# Minibinder mutations against a DUF4157 domain-containing protein

The target is a DUF4157 domain-containing protein from Gammaproteobacteria.

Target sequence: MPVEPVTTHPTIPKAAALSAAITQWVEKTNQAFAPHRRSCRKWKAPLAGYFSERFLSQCHYVIVPEIPLPDESLLQSVGIESAFFNHVAGLTLDNTYYLLPSVADALNVHFHELIHVAQWQHLGAVGFVSRYLHEWSAHEYHEMPLERMAYALEAAFLEGCSKIDVPEYVRQRLFSNA

Starting binder: NEDLEFVVSVAAAMMSGPPIRPRREPDREAERELRELFREFLEQDFSEEEREEGFAALRRKMLRVLRRAAQ

Predicted structure:
Amino acid sequence: MPVEPVTTHPTIPKAAALSAAITQWVEKTNQAFAPHRRSCRKWKAPLAGYFSERFLSQCHYVIVPEIPLPDESLLQSVGIESAFFNHVAGLTLDNTYYLLPSVADALNVHFHELIHVAQWQHLGAVGFVSRYLHEWSAHEYHEMPLERMAYALEAAFLEGCSKIDVPEYVRQRLFSNA
Amino acid sequence: NEDLEFVVSVAAAMMSGPPIRPRREPDREAERELRELFREFLEQDFSEEEREEGFAALRRKMLRVLRRAAQ
């Protein structure tokens, strides 16, 4: 009696496939802009107490005429206007964030994006992308836990609340600090 | 793969967050429809053989939403 072949075509979550693709785009984008990045070390004095000099020295930003998105021309080629996608002033990809010139000197914007750098650092690139996708699919933007954390810390900064070690606070909240 | 690149482009655009100074009101119905498409997609698995069609199908659904919103 012949044994039917057990055809095991490995499957993976579609979320994992998409997260990997987005992560590859992140790496390529940061590589393309690497010659234009600026060190976040310049924010040492105004952000003292929130971010260490060591943390800031590992972070970068780029001032761009438009926020990099994957193949924006592809969207335009099918007749979709970029205005539909609500232009943002900043975007954090791993250890680098991208800002429009209009916010390039806004300390609160740098503070906000550095919180995202800390989130990327603690979760790893694939981990951050995967969590962001799931949160985005389940929440309106300002209700996403990752975004709520960044906005809450930024608000506390703007209100002059007591300084805290932001990367450590982020780590504790992301992992429930076992 | 052009279908994967399109899906990545839309996902990254939606992940960019709201603008500090919006040029026009966001199309909240289109955003809701895109979120639902992604939620449905993210809950599924596929094999390597299904991968190309999986992204192509998602692209087609996203294009219908985006073209209606662009009118």

All structures and binding effects described here are computed, not measured.

## 1. A13M and R23M

Q: In the binder, Ala13 touches target Leu69 and Phe85, and Arg23 touches target His87. With A13M and R23M, is the binder predicted to hold on any differently?

A: Yes, it should hold on better. Met13 meets target Phe84 and Phe85, while Met23 grazes Phe84. A longer nonpolar side chain may suit this aromatic patch, though neither mutation is tested alone. This variant becomes the parent, the design that receives the next mutations.

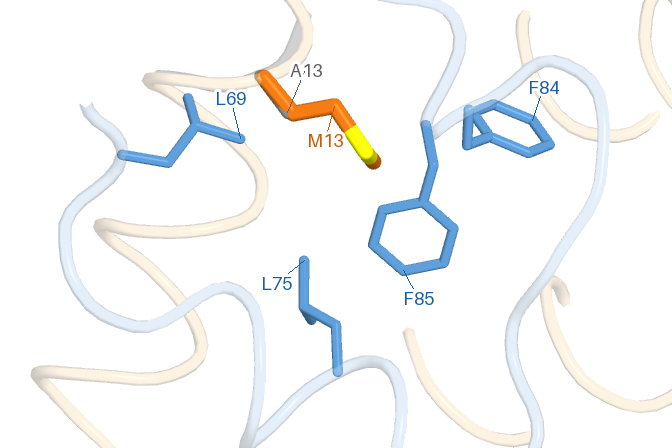
A13M near target Leu69, Leu75, Phe84 and Phe85; close-ups show the old side chain in gray, the new in orange and target residues in blue. Each close-up shows one of several predicted models, with close polar atoms joined by dashes; a bond that most other predictions lack is treated as absent in the text.

## 2. E2D and F41L

Q: Binder Glu2 grazes target Leu74, and Phe41 rests against target Lys14 and Leu18. Are E2D and F41L expected to enhance or reduce affinity?

A: They are expected to reduce it sharply. Asp2 has no lasting contact, and Leu41 keeps only Lys14, perhaps lacking the ring's reach.

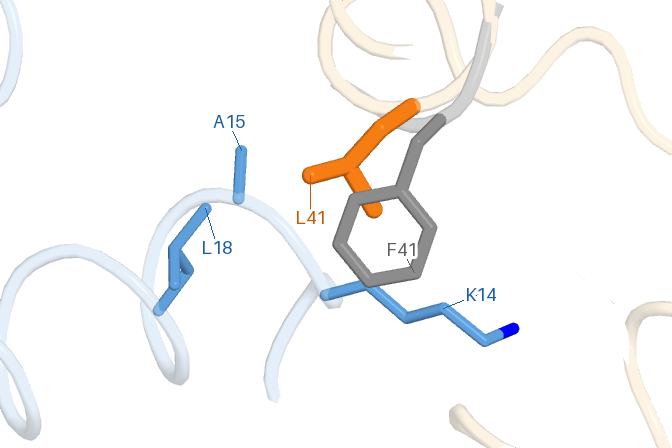
F41L with target Lys14, Ala15 and Leu18.

## 3. M14Y and F55I

Q: Binder Met14 lies against target Trp136, and Phe55 against target Ala17 and Leu18. True or false: M14Y and F55I barely change predicted binding.

A: False; it deteriorates greatly. Tyr14 keeps Trp136 and adds a backbone hydrogen bond to target Tyr132, but Ile55 loses steady contact. Leu18 also loses binder Phe41, so thinner hydrophobic cover may be responsible.

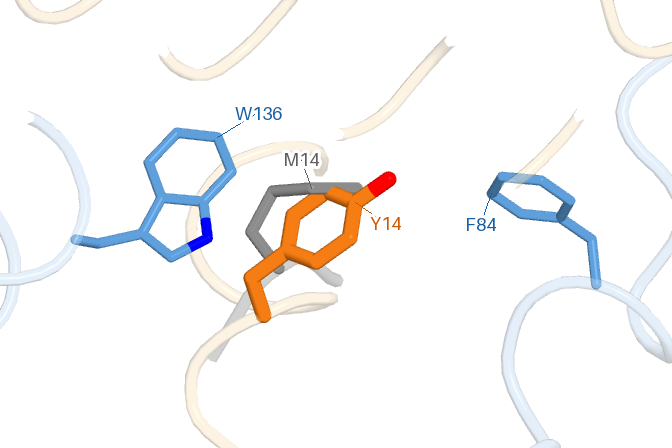
M14Y with target Phe84 and Trp136.

## 4. R39P and F41W

Q: Binder Arg39 touches target Ser137, and Phe41 touches target Lys14 and Leu18. Do R39P and F41W alter the predicted hold?

A: Yes, it weakens greatly. The variant cannot be placed reliably, so its contacts are unknown. Proline may disrupt the binder's second helix, or tryptophan may be too bulky.

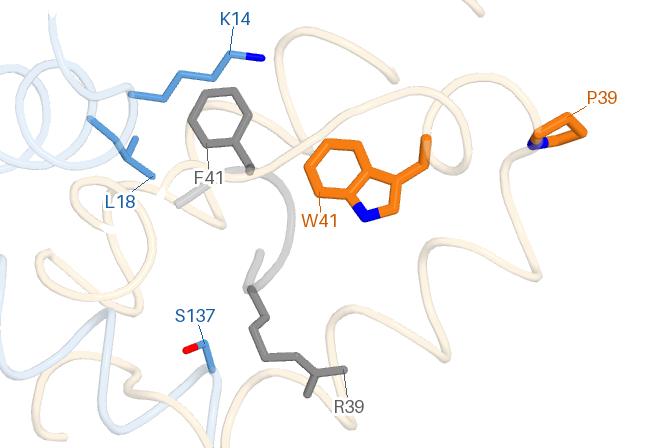
F41W and R39P near target Lys14, Leu18 and Ser137, with the variant overlaid on the parent's pose.

## 5. P18R and D45P

Q: In the binder's loops, Pro18 touches target Tyr141, and Asp45 touches target Ile12 and Pro13. Should P18R and D45P raise or lower predicted affinity?

A: They should lower it. Arg18 gains a salt bridge to target Glu154 and backbone hydrogen bonds with Ala89 and Gly90. Pro45 shifts to target Thr11, and binder Phe41 loses target Leu18. Those losses may outweigh the polar gains.

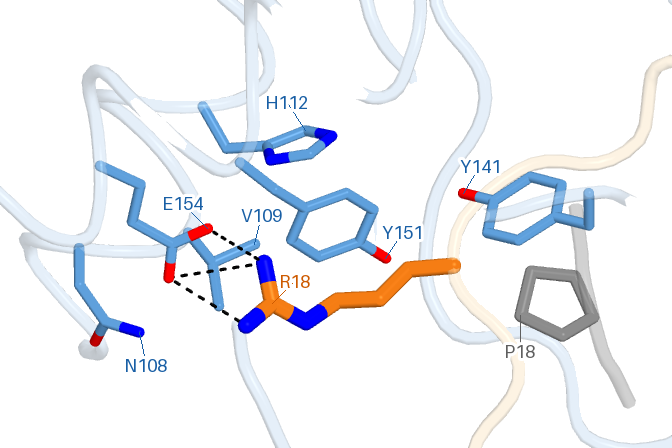
P18R with target Asn108, Val109, His112, Tyr141, Tyr151 and Glu154, the parent overlaid on the new pose.

## 6. M14W and L34V

Q: Binder Met14 rests on target Trp136, which binder Leu34 only brushes. True or false: M14W and L34V leave predicted binding much the same.

A: False; it falls steeply. Both new residues touch Trp136, and Trp14 also reaches target Phe85, while binder Met13 loses target Phe84. Crowding is possible, but the contacts do not explain so large a drop.

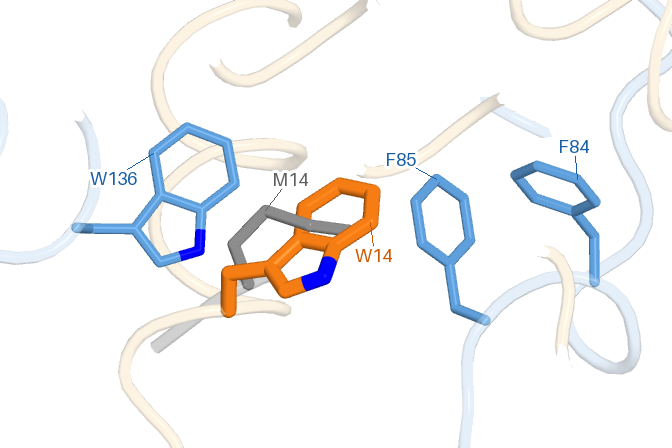
M14W with target Phe84, Phe85 and Trp136.

## 7. F6M and E49I

Q: Binder Phe6 sits against target Leu74, Leu75 and Ile80, while Glu49 has no lasting partner. With F6M and E49I, is the modelled grip any different?

A: Yes, it is far weaker, and no dependable pose emerges. Flexible methionine may replace the ring poorly, though removing Glu49's charge could also matter.

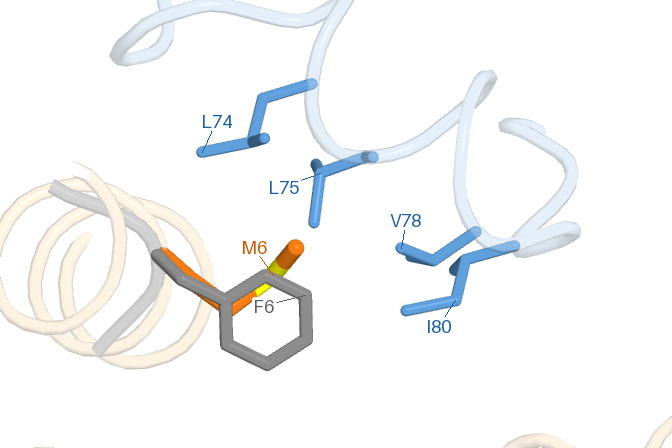
F6M with target Leu74, Leu75, Val78 and Ile80.

## 8. F46V and F55Y

Q: Binder Phe46 touches target Ile12, Lys14 and Ala17, and shares a backbone hydrogen bond with Ile12. Binder Phe55 touches target Ala17 and Leu18. Are F46V and F55Y expected to enhance or reduce affinity?

A: A large reduction is expected. Val46 merely grazes Lys14, and Tyr55 trades its nonpolar contacts for a hydrogen bond to Lys14's backbone. Binder Gln44 loses its backbone bond to Lys14 too, suggesting a loosened loop.

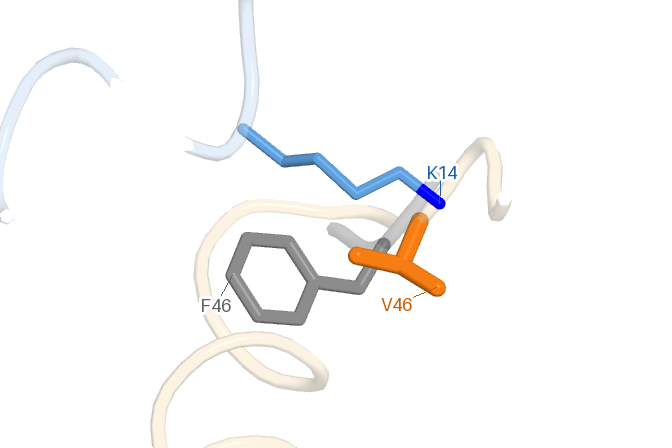
F46V with target Lys14, the parent overlaid on the new pose.

## 9. L42Q and F46H

Q: Binder Leu42 touches target Ala15, Leu133 and His134, while Phe46 holds target Ile12, Lys14 and Ala17. True or false: L42Q and F46H have little effect on predicted binding.

A: False; it deteriorates badly. Gln42 instead hydrogen-bonds to target Ser137, and His46 retains only Lys14. Polar side chains seem ill suited to these largely nonpolar surfaces.

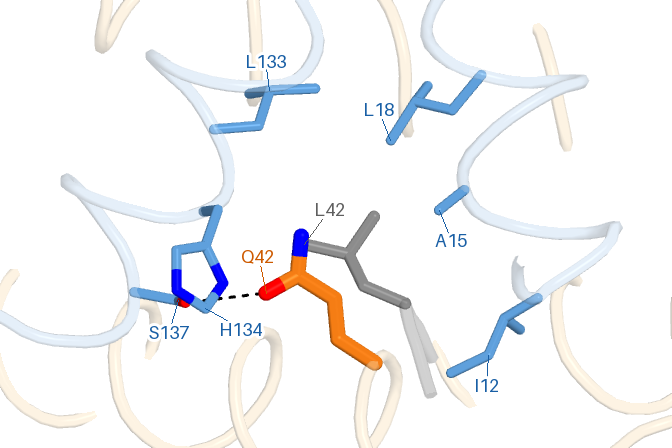
L42Q with target Ile12, Ala15, Leu18, Leu133, His134 and Ser137.

## 10. S16F and P18R

Q: Binder Ser16 skims target Val88 and Leu91, and Pro18 touches target Tyr141. Do S16F and P18R change the predicted hold?

A: Yes, it improves, and this variant becomes the parent. Phe16 nestles against target Trp25, Leu91 and Tyr132, apparently filling hydrophobic space that serine leaves open. Arg18 touches Val88 and Tyr141 and hydrogen-bonds to target Tyr141 and Tyr151. P18R also appears in the unsuccessful variant 5, so it is no guarantee of improvement.

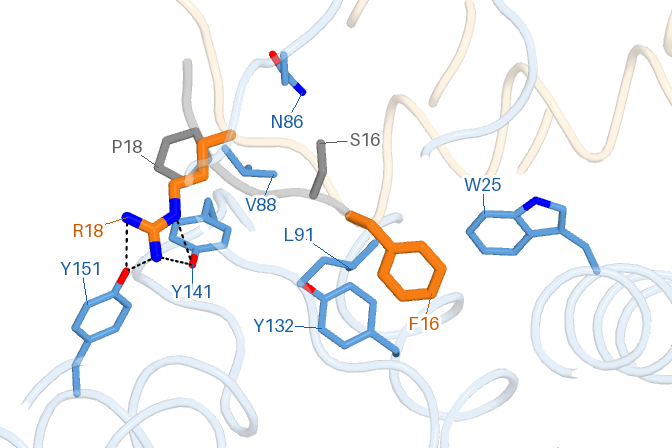
P18R and S16F with target Trp25, Asn86, Val88, Leu91, Tyr132, Tyr141 and Tyr151.

## 11. M15A and F38L

Q: Binder Met15 touches target Tyr132, Leu133 and Trp136, and Phe38 spans target Leu18 and Trp136. Are M15A and F38L expected to raise or lower affinity?

A: They are expected to lower it. Ala15 gives up Leu133, and Leu38 gives up Leu18. The smaller side chains probably leave this hydrophobic surface underfilled.

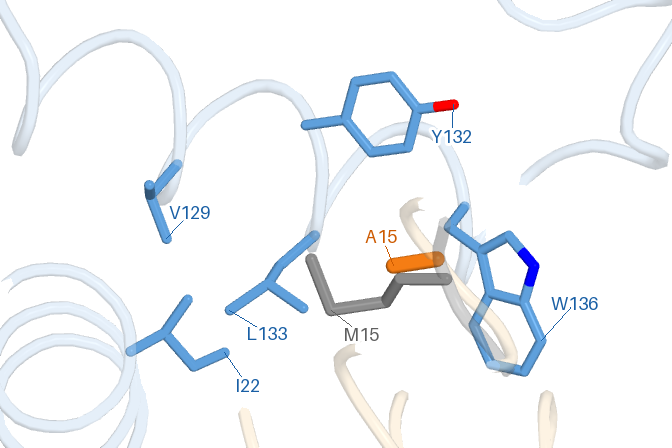
M15A with target Ile22, Val129, Tyr132, Leu133 and Trp136.

## 12. F6L and L34F

Q: Binder Phe6 contacts target Leu74 and Leu75, and Leu34 contacts target Phe84. True or false: F6L and L34F hardly affect predicted binding.

A: False; it weakens. The binder adopts another pose, with Leu6 at target Ala21, Ile22 and Pro70, and Phe34 at target Trp136. Either original residue may help set the orientation.

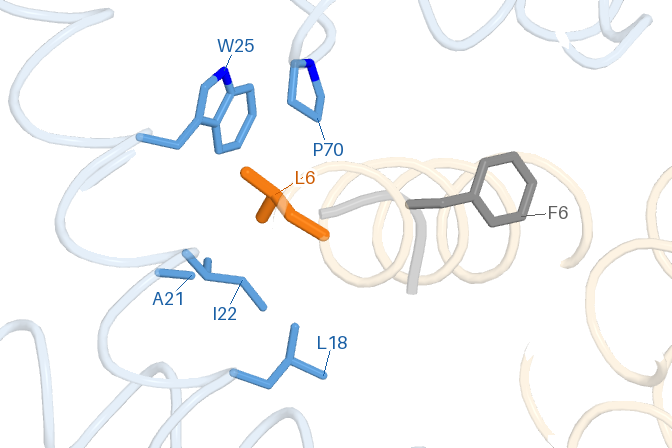
F6L with target Leu18, Ala21, Ile22, Trp25 and Pro70, the parent overlaid on the new pose.

## 13. D27H and Q44T

Q: Binder Asp27 touches target Phe84, and Gln44 hydrogen-bonds to target Lys14. With D27H and Q44T, is the binder predicted to hold on differently?

A: Yes, less well. Thr44 preserves the bonds and His27 adds target Ala83, so local contacts offer no explanation. Elsewhere, binder Arg18 loses target Val88 and Tyr141, which may contribute.

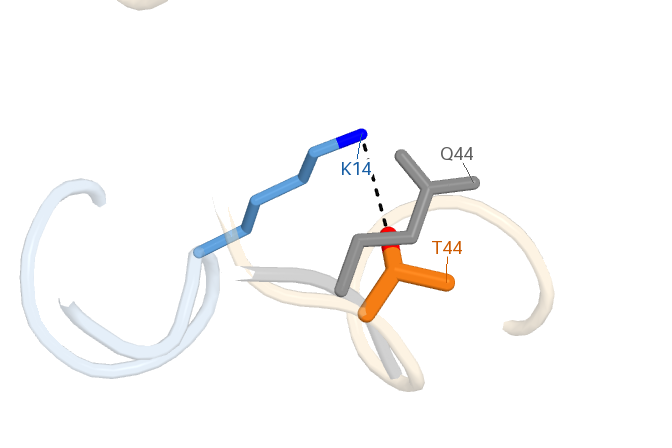
Q44T with target Lys14.

## 14. E5D and M14F

Q: Binder Glu5 brushes target Leu74, and Met14 touches target Trp136, with a backbone hydrogen bond. Should E5D and M14F enhance or reduce predicted affinity?

A: They should reduce it greatly. Asp5 still brushes Leu74, and Phe14 keeps Trp136 while adding target Phe84, but binder Arg18 loses target Val88 and Tyr141. Rings at position 14 may fit poorly, although each comes with another mutation.

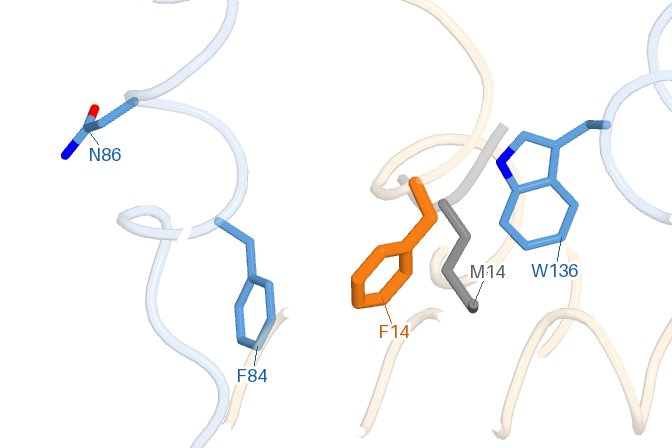
M14F with target Phe84, Asn86 and Trp136.

## 15. F38P and D45E

Q: Binder Phe38 bridges target Leu18 and Trp136, and Asp45 meets target Ile12 and Pro13. True or false: F38P and D45E change predicted binding very little.

A: False; it drops sharply. Pro38 loses Leu18, and Glu45 loses Ile12. Proline likely both strains the helix and leaves a gap where the ring was.

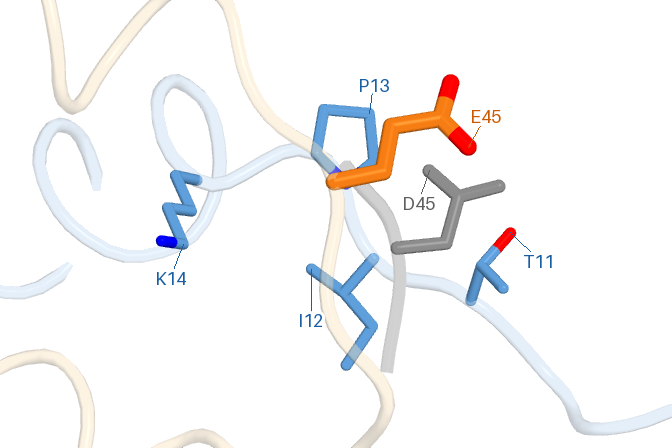
D45E with target Thr11, Ile12, Pro13 and Lys14.

## 16. E5W and L42M

Q: Binder Glu5 skims target Leu74, and Leu42 touches target Ala15 and Leu133. Do E5W and L42M alter the modelled grip?

A: Yes, it loosens greatly. Trp5 reaches target Trp25 and Pro70, Met42 loses Leu133, and binder Met15 loses target Trp136. The bulky tryptophan may displace the first helix, or leucine's branched shape may matter at 42.

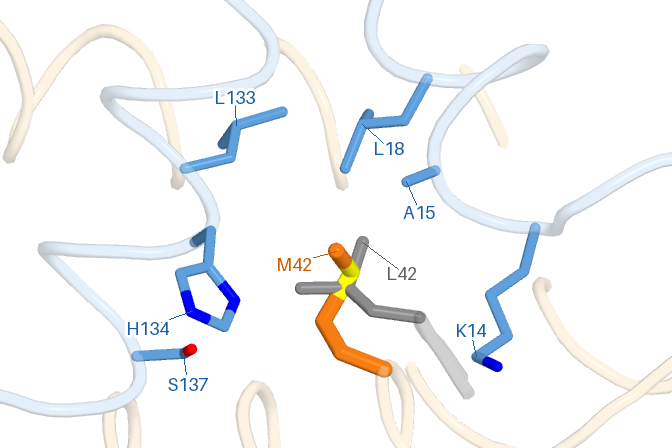
L42M with target Lys14, Ala15, Leu18, Leu133, His134 and Ser137.

## 17. F16L and A30E

Q: Binder Phe16 touches target Trp25, Leu91 and Tyr132, and Ala30 grazes target Phe84. Are F16L and A30E expected to enhance or reduce affinity?

A: A steep reduction is expected. Leu16 keeps only Leu91, and Glu30 brings a charge against Phe84. Lost aromatic contacts and that poorly matched charge are both plausible causes.

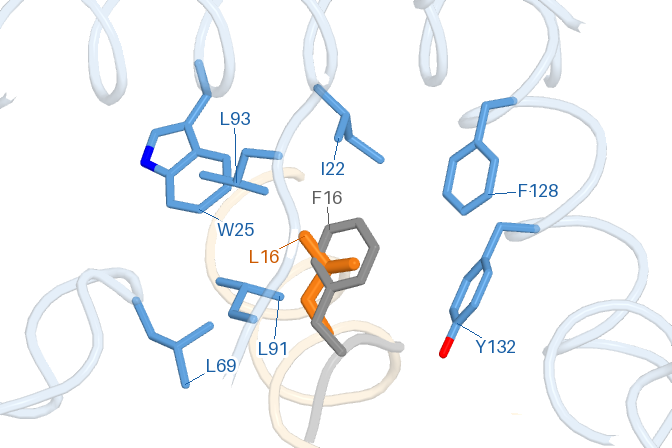
F16L with target Ile22, Trp25, Leu69, Leu91, Leu93, Phe128 and Tyr132.

## 18. D27M and F46Q

Q: Binder Asp27 touches target Phe84, and Phe46 holds target Ile12, Lys14 and Ala17. True or false: D27M and F46Q leave predicted binding nearly unchanged.

A: False; it deteriorates greatly. Met27 keeps Phe84, but Gln46 retains only Lys14. Like valine and histidine, it loses the backbone bond to Ile12, suggesting that phenylalanine positions this loop.

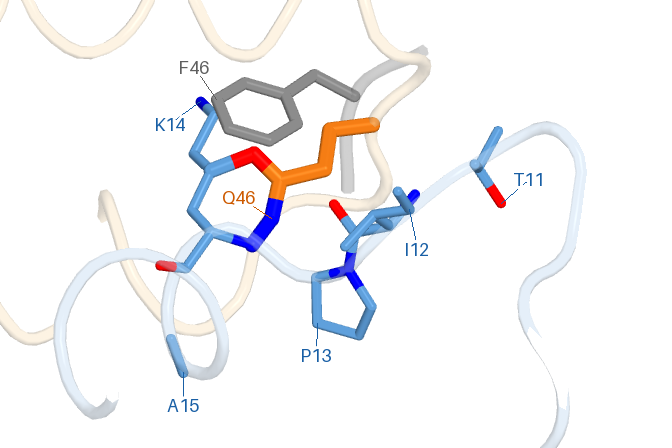
F46Q with target Thr11, Ile12, Pro13, Lys14 and Ala15, the parent overlaid on the new pose.

## What this target wants

Variant 10 is the best design, carrying A13M, S16F, P18R and R23M. It is predicted to bind better than the starting binder, with a confidently modelled interface.

Final binder: NEDLEFVVSVAAMMMFGRPIRPMREPDREAERELRELFREFLEQDFSEEEREEGFAALRRKMLRVLRRAAQ

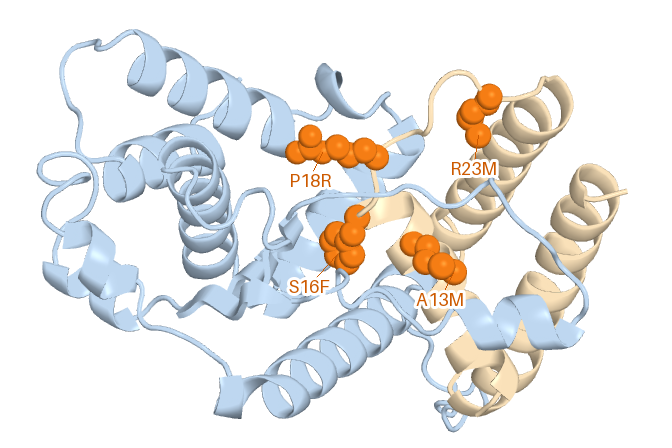
The final complex, with the target pale blue, the binder pale orange and side chains that differ from the start as orange spheres.

Mutations come in pairs, so preferences at single positions are inferences. The predictions favor broad hydrophobic coverage: binder Phe6 at target Leu74 and Leu75, Phe16 at target Trp25, Leu91 and Tyr132, and Phe38, Phe41 and Phe55 around target Leu18. They also favor flexible, nonpolar methionines at binder positions 13 to 15, facing target Phe85, Trp136 and Tyr132, and branched Leu42 at target Ala15 and Leu133.

In the binder's loops, they favor Phe46 and Gln44, with backbone bonds to target Ile12 and Lys14, and, alongside Phe16, Arg18 bonding to target Tyr141 and Tyr151.

The predictions argue against replacing the contacting phenylalanines, putting rings at position 14, introducing proline into the second helix, or trading hydrophobic contacts for polar ones.